Side-chain replacements in a nanobody against a Nitrospira HPt domain-containing protein

The target was an HPt domain-containing protein from Nitrospira, or possibly one domain of it: MSEYAAILDLPAALNRLDGDKELFLTLAGMFLERTVQDIVSIRAALDAHDLPRLAKEAHRLKGSAMEFCAAPMVEAAKQLEHSARSGVANDMSVLYGTMQQELDRLTTALEAIIHTGFPE

The starting binder was this nanobody (VHH): QVQLVESGGGLVQAGGSLRLSCAASGSISDAPNLGWYRQAPGKQRDFLAVIFPLGRTIYADSVKGRFTISRDNAKNTAYLQMNSLKVEDTAVYYCAAFELDDGLKEYWGQGTQVTVSS

Predicted structure:
């Protein structure tokens, strides 16, 4: 089991890419470059109570995280997306906080893989 | 819709050099990355190199030191400079672009033949 198993299913992510480790690293780099802007956009939508934009941005982040087989991050983004689409803003700040925490875990893992290589 | 057009392939003697170009066009004007792959007959497609819009690069170990990827963002074009070519570099070379938005999208060129003779 990799040391990242609580964050992403790395064997499954590589298998989705036909074992192409370099493509994985390319996608990881692309994701890391976007996350600062992603968080700014989501925070802005939340602060403006712009639920359609919040749902769209959460959906985009969910789809990106699925490519890494990062189930906790996918679930956090999905919950925020569904809450925004329902039009009920209950616990939005909690859902945002959870998503932020999981995103930090995922980006930290991806940075480590880029810097130190694949585990095993 | 993104289109990728490769050029610069051809026949070259072992030890020689070639420079491949990949011009990107379409509605995604600043494709976030451009990469090169190759495929020899009967083999899987192999990653060679990718360059990000801000100039960061990733290379396959098999071509480090011999191949250099670069880009001209004004022309939306990536270049693969291939030096010290070997017979085993003979393949169809493909340009690729990748987007990661709400999922992965892949764009591929038609390929350009590179043949290295001894």

The site was mostly helical. It combined the target's hydrophobic L23, L25, L27, M30 and F31 with its small T26, G29 and S64 and its charged E22, E33, R34, R60 and E67. The nanobody met it mainly through CDR2 and CDR3. Residues are numbered sequentially along each chain, not by an antibody scheme.

All structures and changes in binding described here were predicted, and none was measured. Each mutant was made from, and compared with, the best design up to that point, called the reference.

F98E, in CDR3, ranked far worse than the starting design. The binder's phenylalanine had rested against target L23 and M30, and with glutamate there the nanobody could not be placed reliably. The likely reason is that a carboxylate gives up water to approach two hydrophobic side chains and gets little in return.

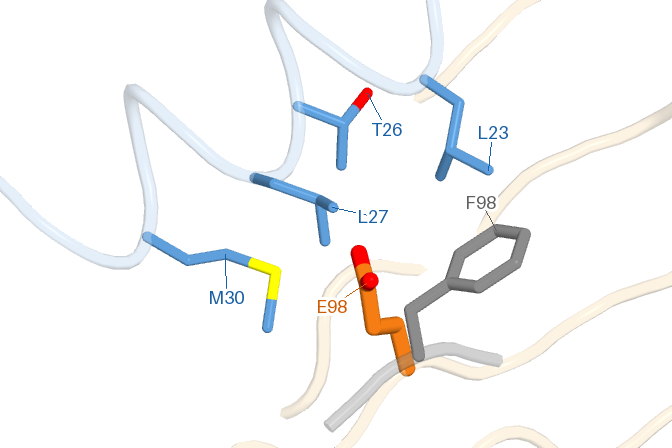
Binder F98E beside target L23, T26, L27 and M30, with the old side chain in gray, the new one in orange and target residues in blue. Only one of the repeated predictions is pictured each time, with dashes for its possible hydrogen bonds; the discussion ignores those that don't recur across predictions.

With L104D, also in CDR3, computed binding went down sharply. The leucine had packed against target L27 and E67 while its backbone hydrogen-bonded to E67. The mutant gave no dependable complex. Aspartate presumably both removed hydrophobic contact and brought a negative charge close to the target's glutamate.

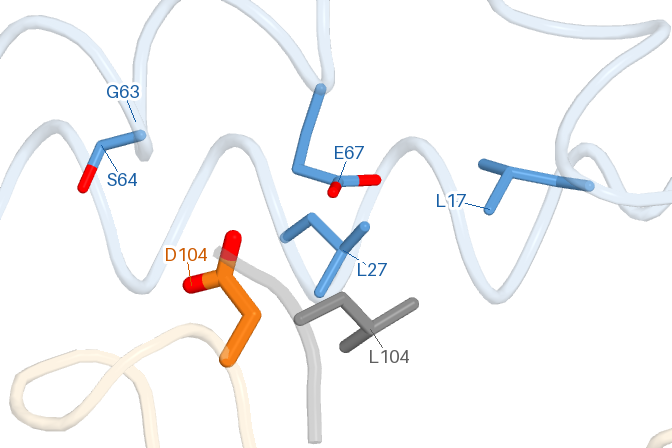
Binder L104D with target L17, L27, S64 and E67.

L104G underperformed by a wide margin in silico, and its binding mode was uncertain. Glycine adds no charge and could in principle keep the backbone hydrogen bond to target E67. The result therefore suggested that side-chain bulk against target L27 mattered, although a floppier loop may have contributed.

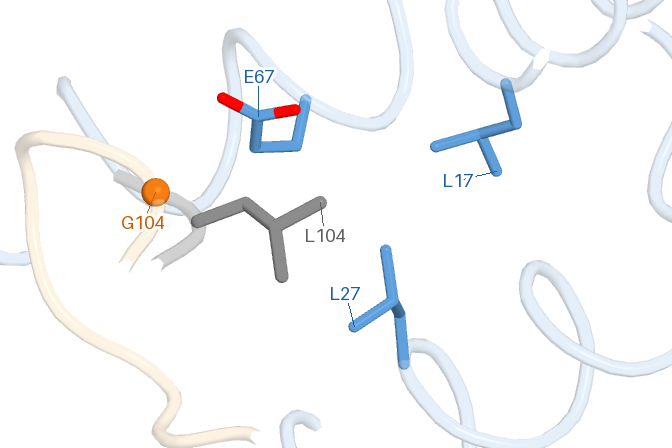
Binder L104G with target L17, L27 and E67.

F98R was far inferior by the score. Arginine is long enough to reach target L23 and M30, as the ring had, but no trustworthy arrangement emerged. Since both signs of charge had now fared badly, this patch seemed to call for a nonpolar partner of suitable shape.

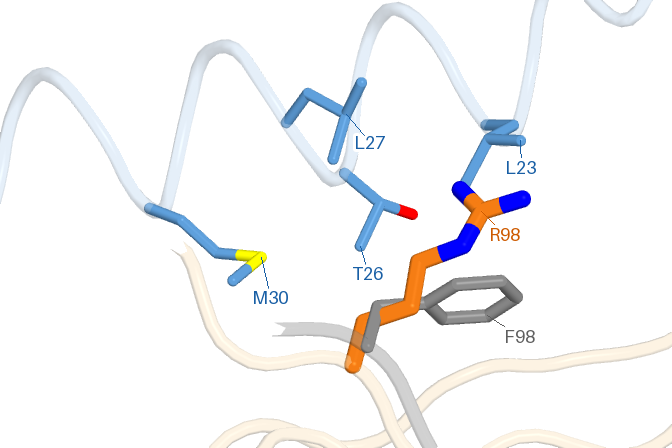
Binder F98R with target L23, T26, L27 and M30.

F52L/L104F outperformed the starting design in silico and became the reference. In CDR2, L52 kept the old ring's contacts with target G29 and M30 and exchanged T26 for E33. In CDR3, F104 retained everything the leucine had done and also reached target L23. Nearby, binder D101 lost its packing against target R60 and its backbone hydrogen bond to target S64. Wider coverage of the target's leucines is a plausible source of the gain, but neither replacement was tested alone.

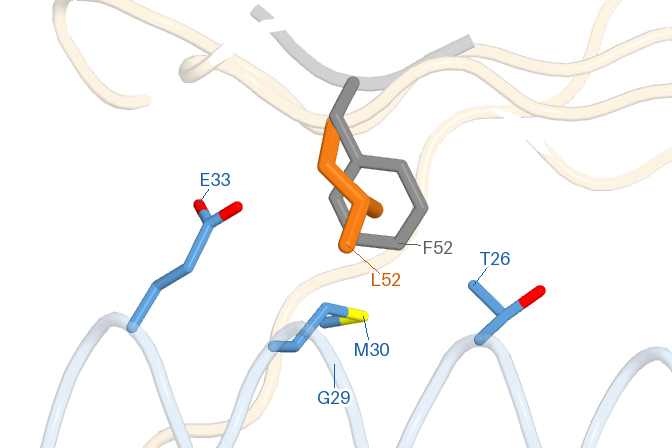
Binder F52L with target T26, G29, M30 and E33.

L52V/F104L ranked worse than this new reference. The shorter valine lost target G29 and M30 and only grazed E33, while the return to leucine at 104 gave up target L23. Both replacements reduced packing, so either could have been responsible. The binder kept L52 and F104.

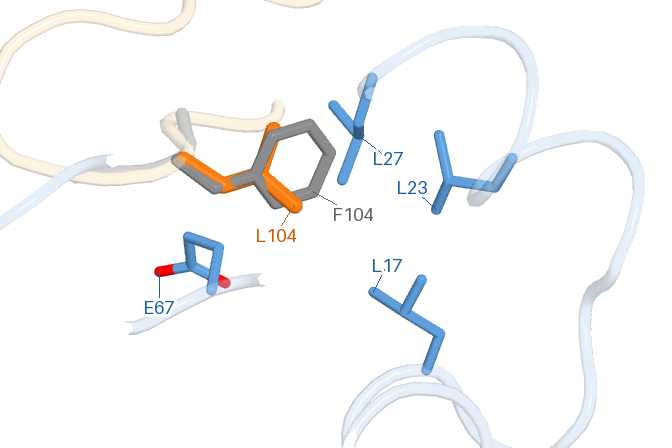
Binder F104L with target L17, L23, L27 and E67.

For E99D/D102F, computed binding dropped steeply. Binder E99 had only brushed target M30, and D102 had lain against target R60. The mutant had no reliable placement to inspect. Removing an acid beside an arginine may have hurt, and shortening residue 99 may have disturbed CDR3, but the two effects could not be separated.

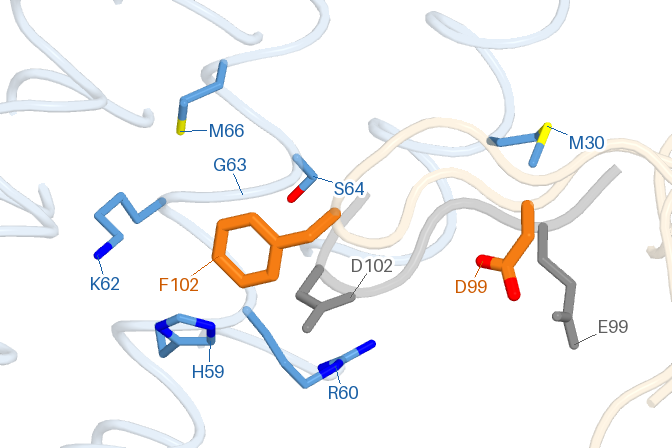
Binder E99D/D102F with target M30, H59, R60, G63 and S64.

D101N/G103R ranked far below the reference. Binder D101 had formed a salt bridge with target R60 and a backbone hydrogen bond to target R34, and G103 had sat just within reach of target G63 and E67. The predicted complex became uncertain. Asparagine cannot form that salt bridge, and an arginine in place of glycine could have crowded the loop or restricted its backbone.

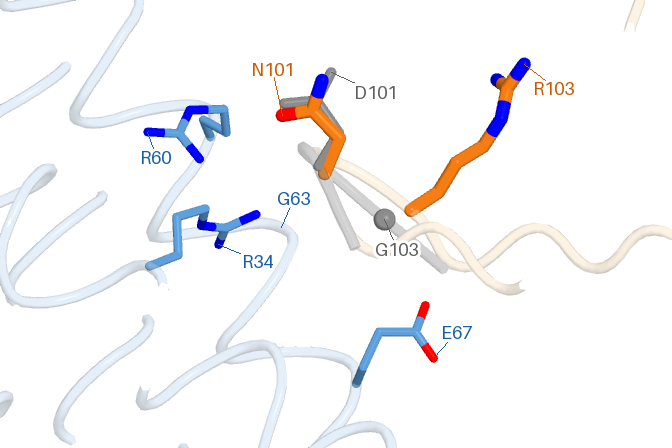
Binder D101N/G103R with target R34, R60, G63 and E67.

D102Y was inferior by the score. The tyrosine kept contact with target R60 and added H59, while binder D101 gained a salt bridge to target R34 and packing against R60. However, the backbones of binder L100 and D101 both lost their hydrogen bonds to target R34. Those bonds, or the charge at 102, were apparently worth more than the new contacts.

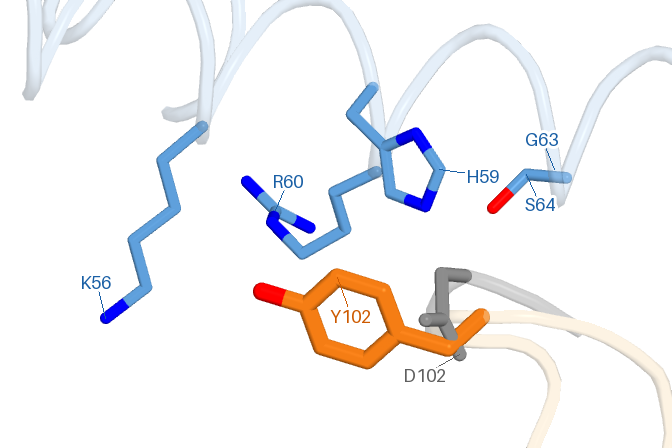
Binder D102Y with target K56, H59, R60, G63 and S64.

F98M/D102N underperformed heavily in silico and left no convincing model of the complex. Methionine offered target L23 and M30 a flexible chain instead of a flat ring, and asparagine removed the negative charge beside target R60. Both replacements look conservative, and this pair did not show how the cost was divided.

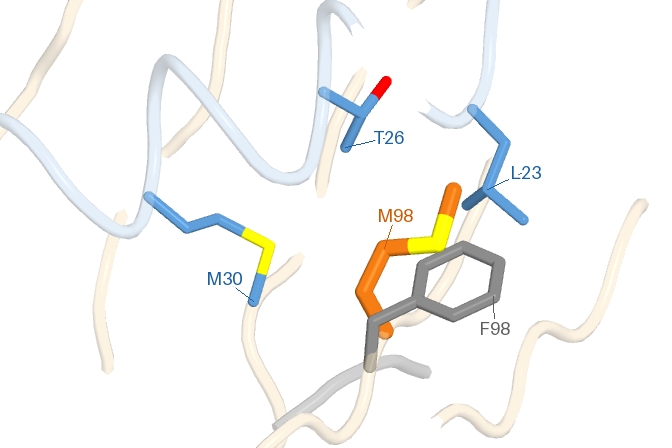
Binder F98M with target L23, T26 and M30.

L52Q/R56V, both in CDR2, sent computed binding far down. Binder L52 had packed against target G29, M30 and E33, whereas R56 had made only glancing contact with target E33 and I114. The mutant could not be positioned with confidence. A polar amide may have suited the surface at target G29 and M30 poorly, though the valine could also have been at fault.

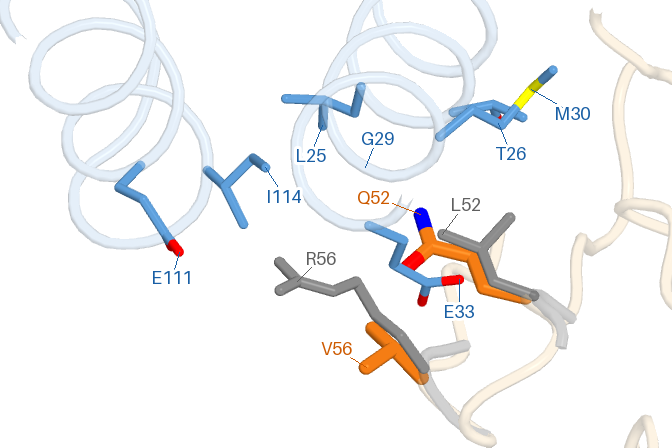
Binder L52Q/R56V with target G29, M30, E33 and I114.

R56L ranked better and joined L52 and F104 in the reference. The arginine's marginal contacts with target E33 and I114 gave way to an equally marginal one between leucine and target G29. The contacts did not explain the improvement.

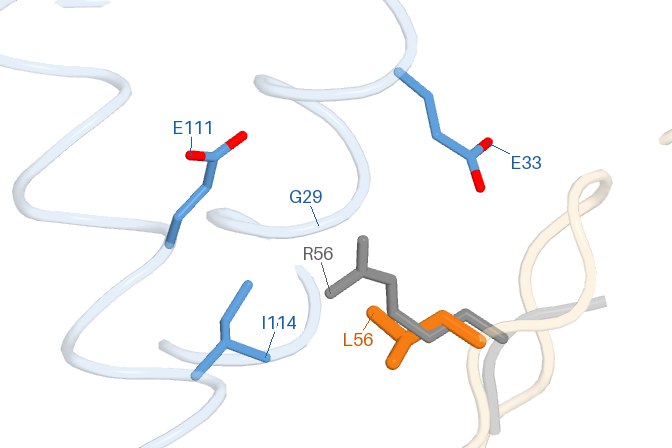
Binder R56L with target G29, E33, E111 and I114.

L52Y/I58R proved far inferior by the score. Y52 kept the leucine's partners and added target T26. Binder I58 had packed against target E22, L25 and T26; the arginine stayed on L25, formed a salt bridge with E22, and hydrogen-bonded to T26 and the E22 backbone. CDR3 contacts changed too. Binder F98 traded target M30 for T26, D101 exchanged its backbone hydrogen bond to target R34 for a salt bridge, and D102 left target R60. One reading is that the larger CDR2 side chains made their new contacts at the expense of how CDR3 sat.

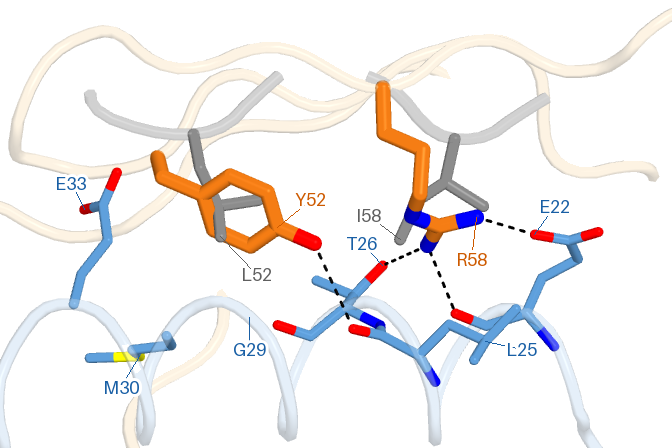
Binder L52Y/I58R with target E22, L25, T26, G29, M30 and E33.

With F98I, computed binding fell a long way, and no dependable binding mode was found. Isoleucine is hydrophobic, so that property alone was evidently not enough for target L23 and M30. The reach and flat face of phenylalanine probably mattered, which would fit the glutamate, arginine and methionine mutants as well.

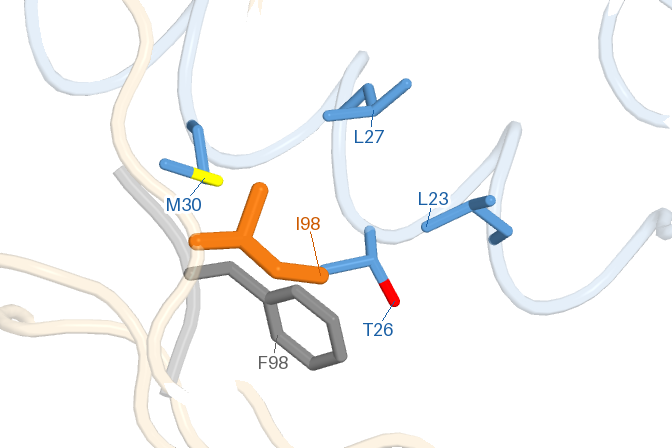
Binder F98I with target L23, T26, L27 and M30.

D102N on its own ranked far worse. Where aspartate had leaned on target R60, asparagine made no lasting contact. Binder L100 and D101 lost their backbone hydrogen bonds to target R34, as they had with D102Y, and binder I58 lost target E22. Because the two side chains are nearly the same size, the charge probably helped hold the loop in place. This result also meant that F98M could not be assigned the blame in the earlier pair.

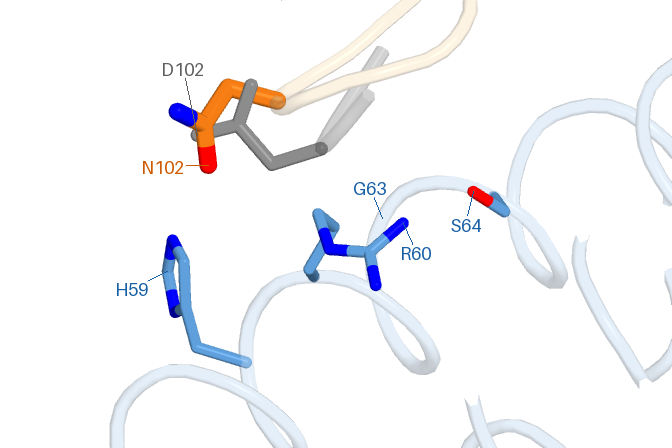
Binder D102N with target H59, R60, G63 and S64.

P53S/L54Y, in CDR2, outperformed the reference by a wide margin in silico, and both replacements were kept. The proline had scarcely met target E33, and the serine had no consistent partner. Binder L54 had packed against target E33 and made a backbone hydrogen bond to it. The tyrosine kept the packing but not that bond, and it both lay against target G29 and hydrogen-bonded to its backbone. Elsewhere, binder L100 gained target L27 and F104 gained target L17, while L52 lost target E33. A glycine leaves a helix surface open for a ring, which makes Y54 an appealing explanation, but removing the proline may also have let the loop settle differently.

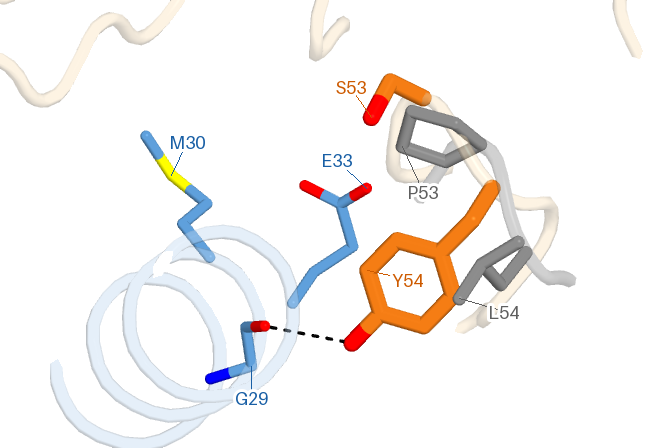
Binder P53S/L54Y with target G29, M30 and E33.

The best design overall carried F52L/P53S/L54Y/R56L/L104F. It ranked far better than the start and had a confidently predicted interface. Its sequence was: QVQLVESGGGLVQAGGSLRLSCAASGSISDAPNLGWYRQAPGKQRDFLAVILSYGLTIYADSVKGRFTISRDNAKNTAYLQMNSLKVEDTAVYYCAAFELDDGFKEYWGQGTQVTVSS

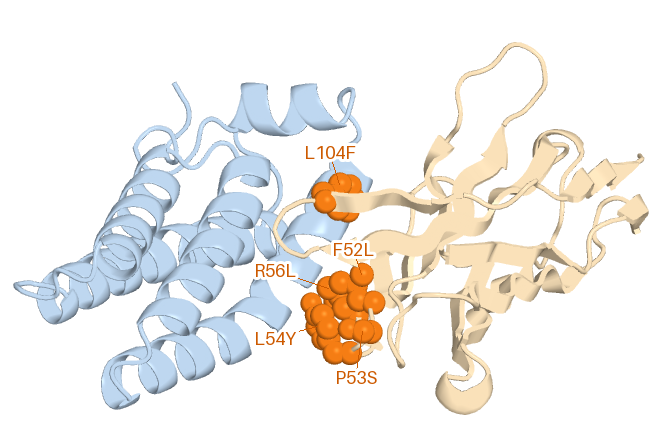
The whole final complex, with the target in pale blue, the binder in pale orange and side chains that differ from the start as orange spheres.

The predictions favored a binder that covered the target's hydrophobic patch with large nonpolar CDR3 side chains: F98 on target L23 and M30, L100 on target L27, M30 and F31, and F104 on target L17, L23 and L27. They also favored aspartates at binder 101 and 102 beside target R60, with the loop backbone hydrogen-bonded to target R34 and E67. In CDR2, the preferred combination placed L52 and Y54 around target G29, alongside S53 and L56, and left I58 on target L25. Binder N33, Y37, F47 and V50 also made contacts but, like L100, were never varied.

The predictions disfavored charged residues or isoleucine at binder 98, aspartate or glycine at 104, and every tested loss of the acid at 102. Valine, glutamine and tyrosine at 52 and arginine at 58 or 103 also fared poorly, though only as members of pairs. New salt bridges did not rescue mutants that lost CDR3 backbone hydrogen bonds to target R34, so the favored route was to extend the packing while leaving that loop's hold intact.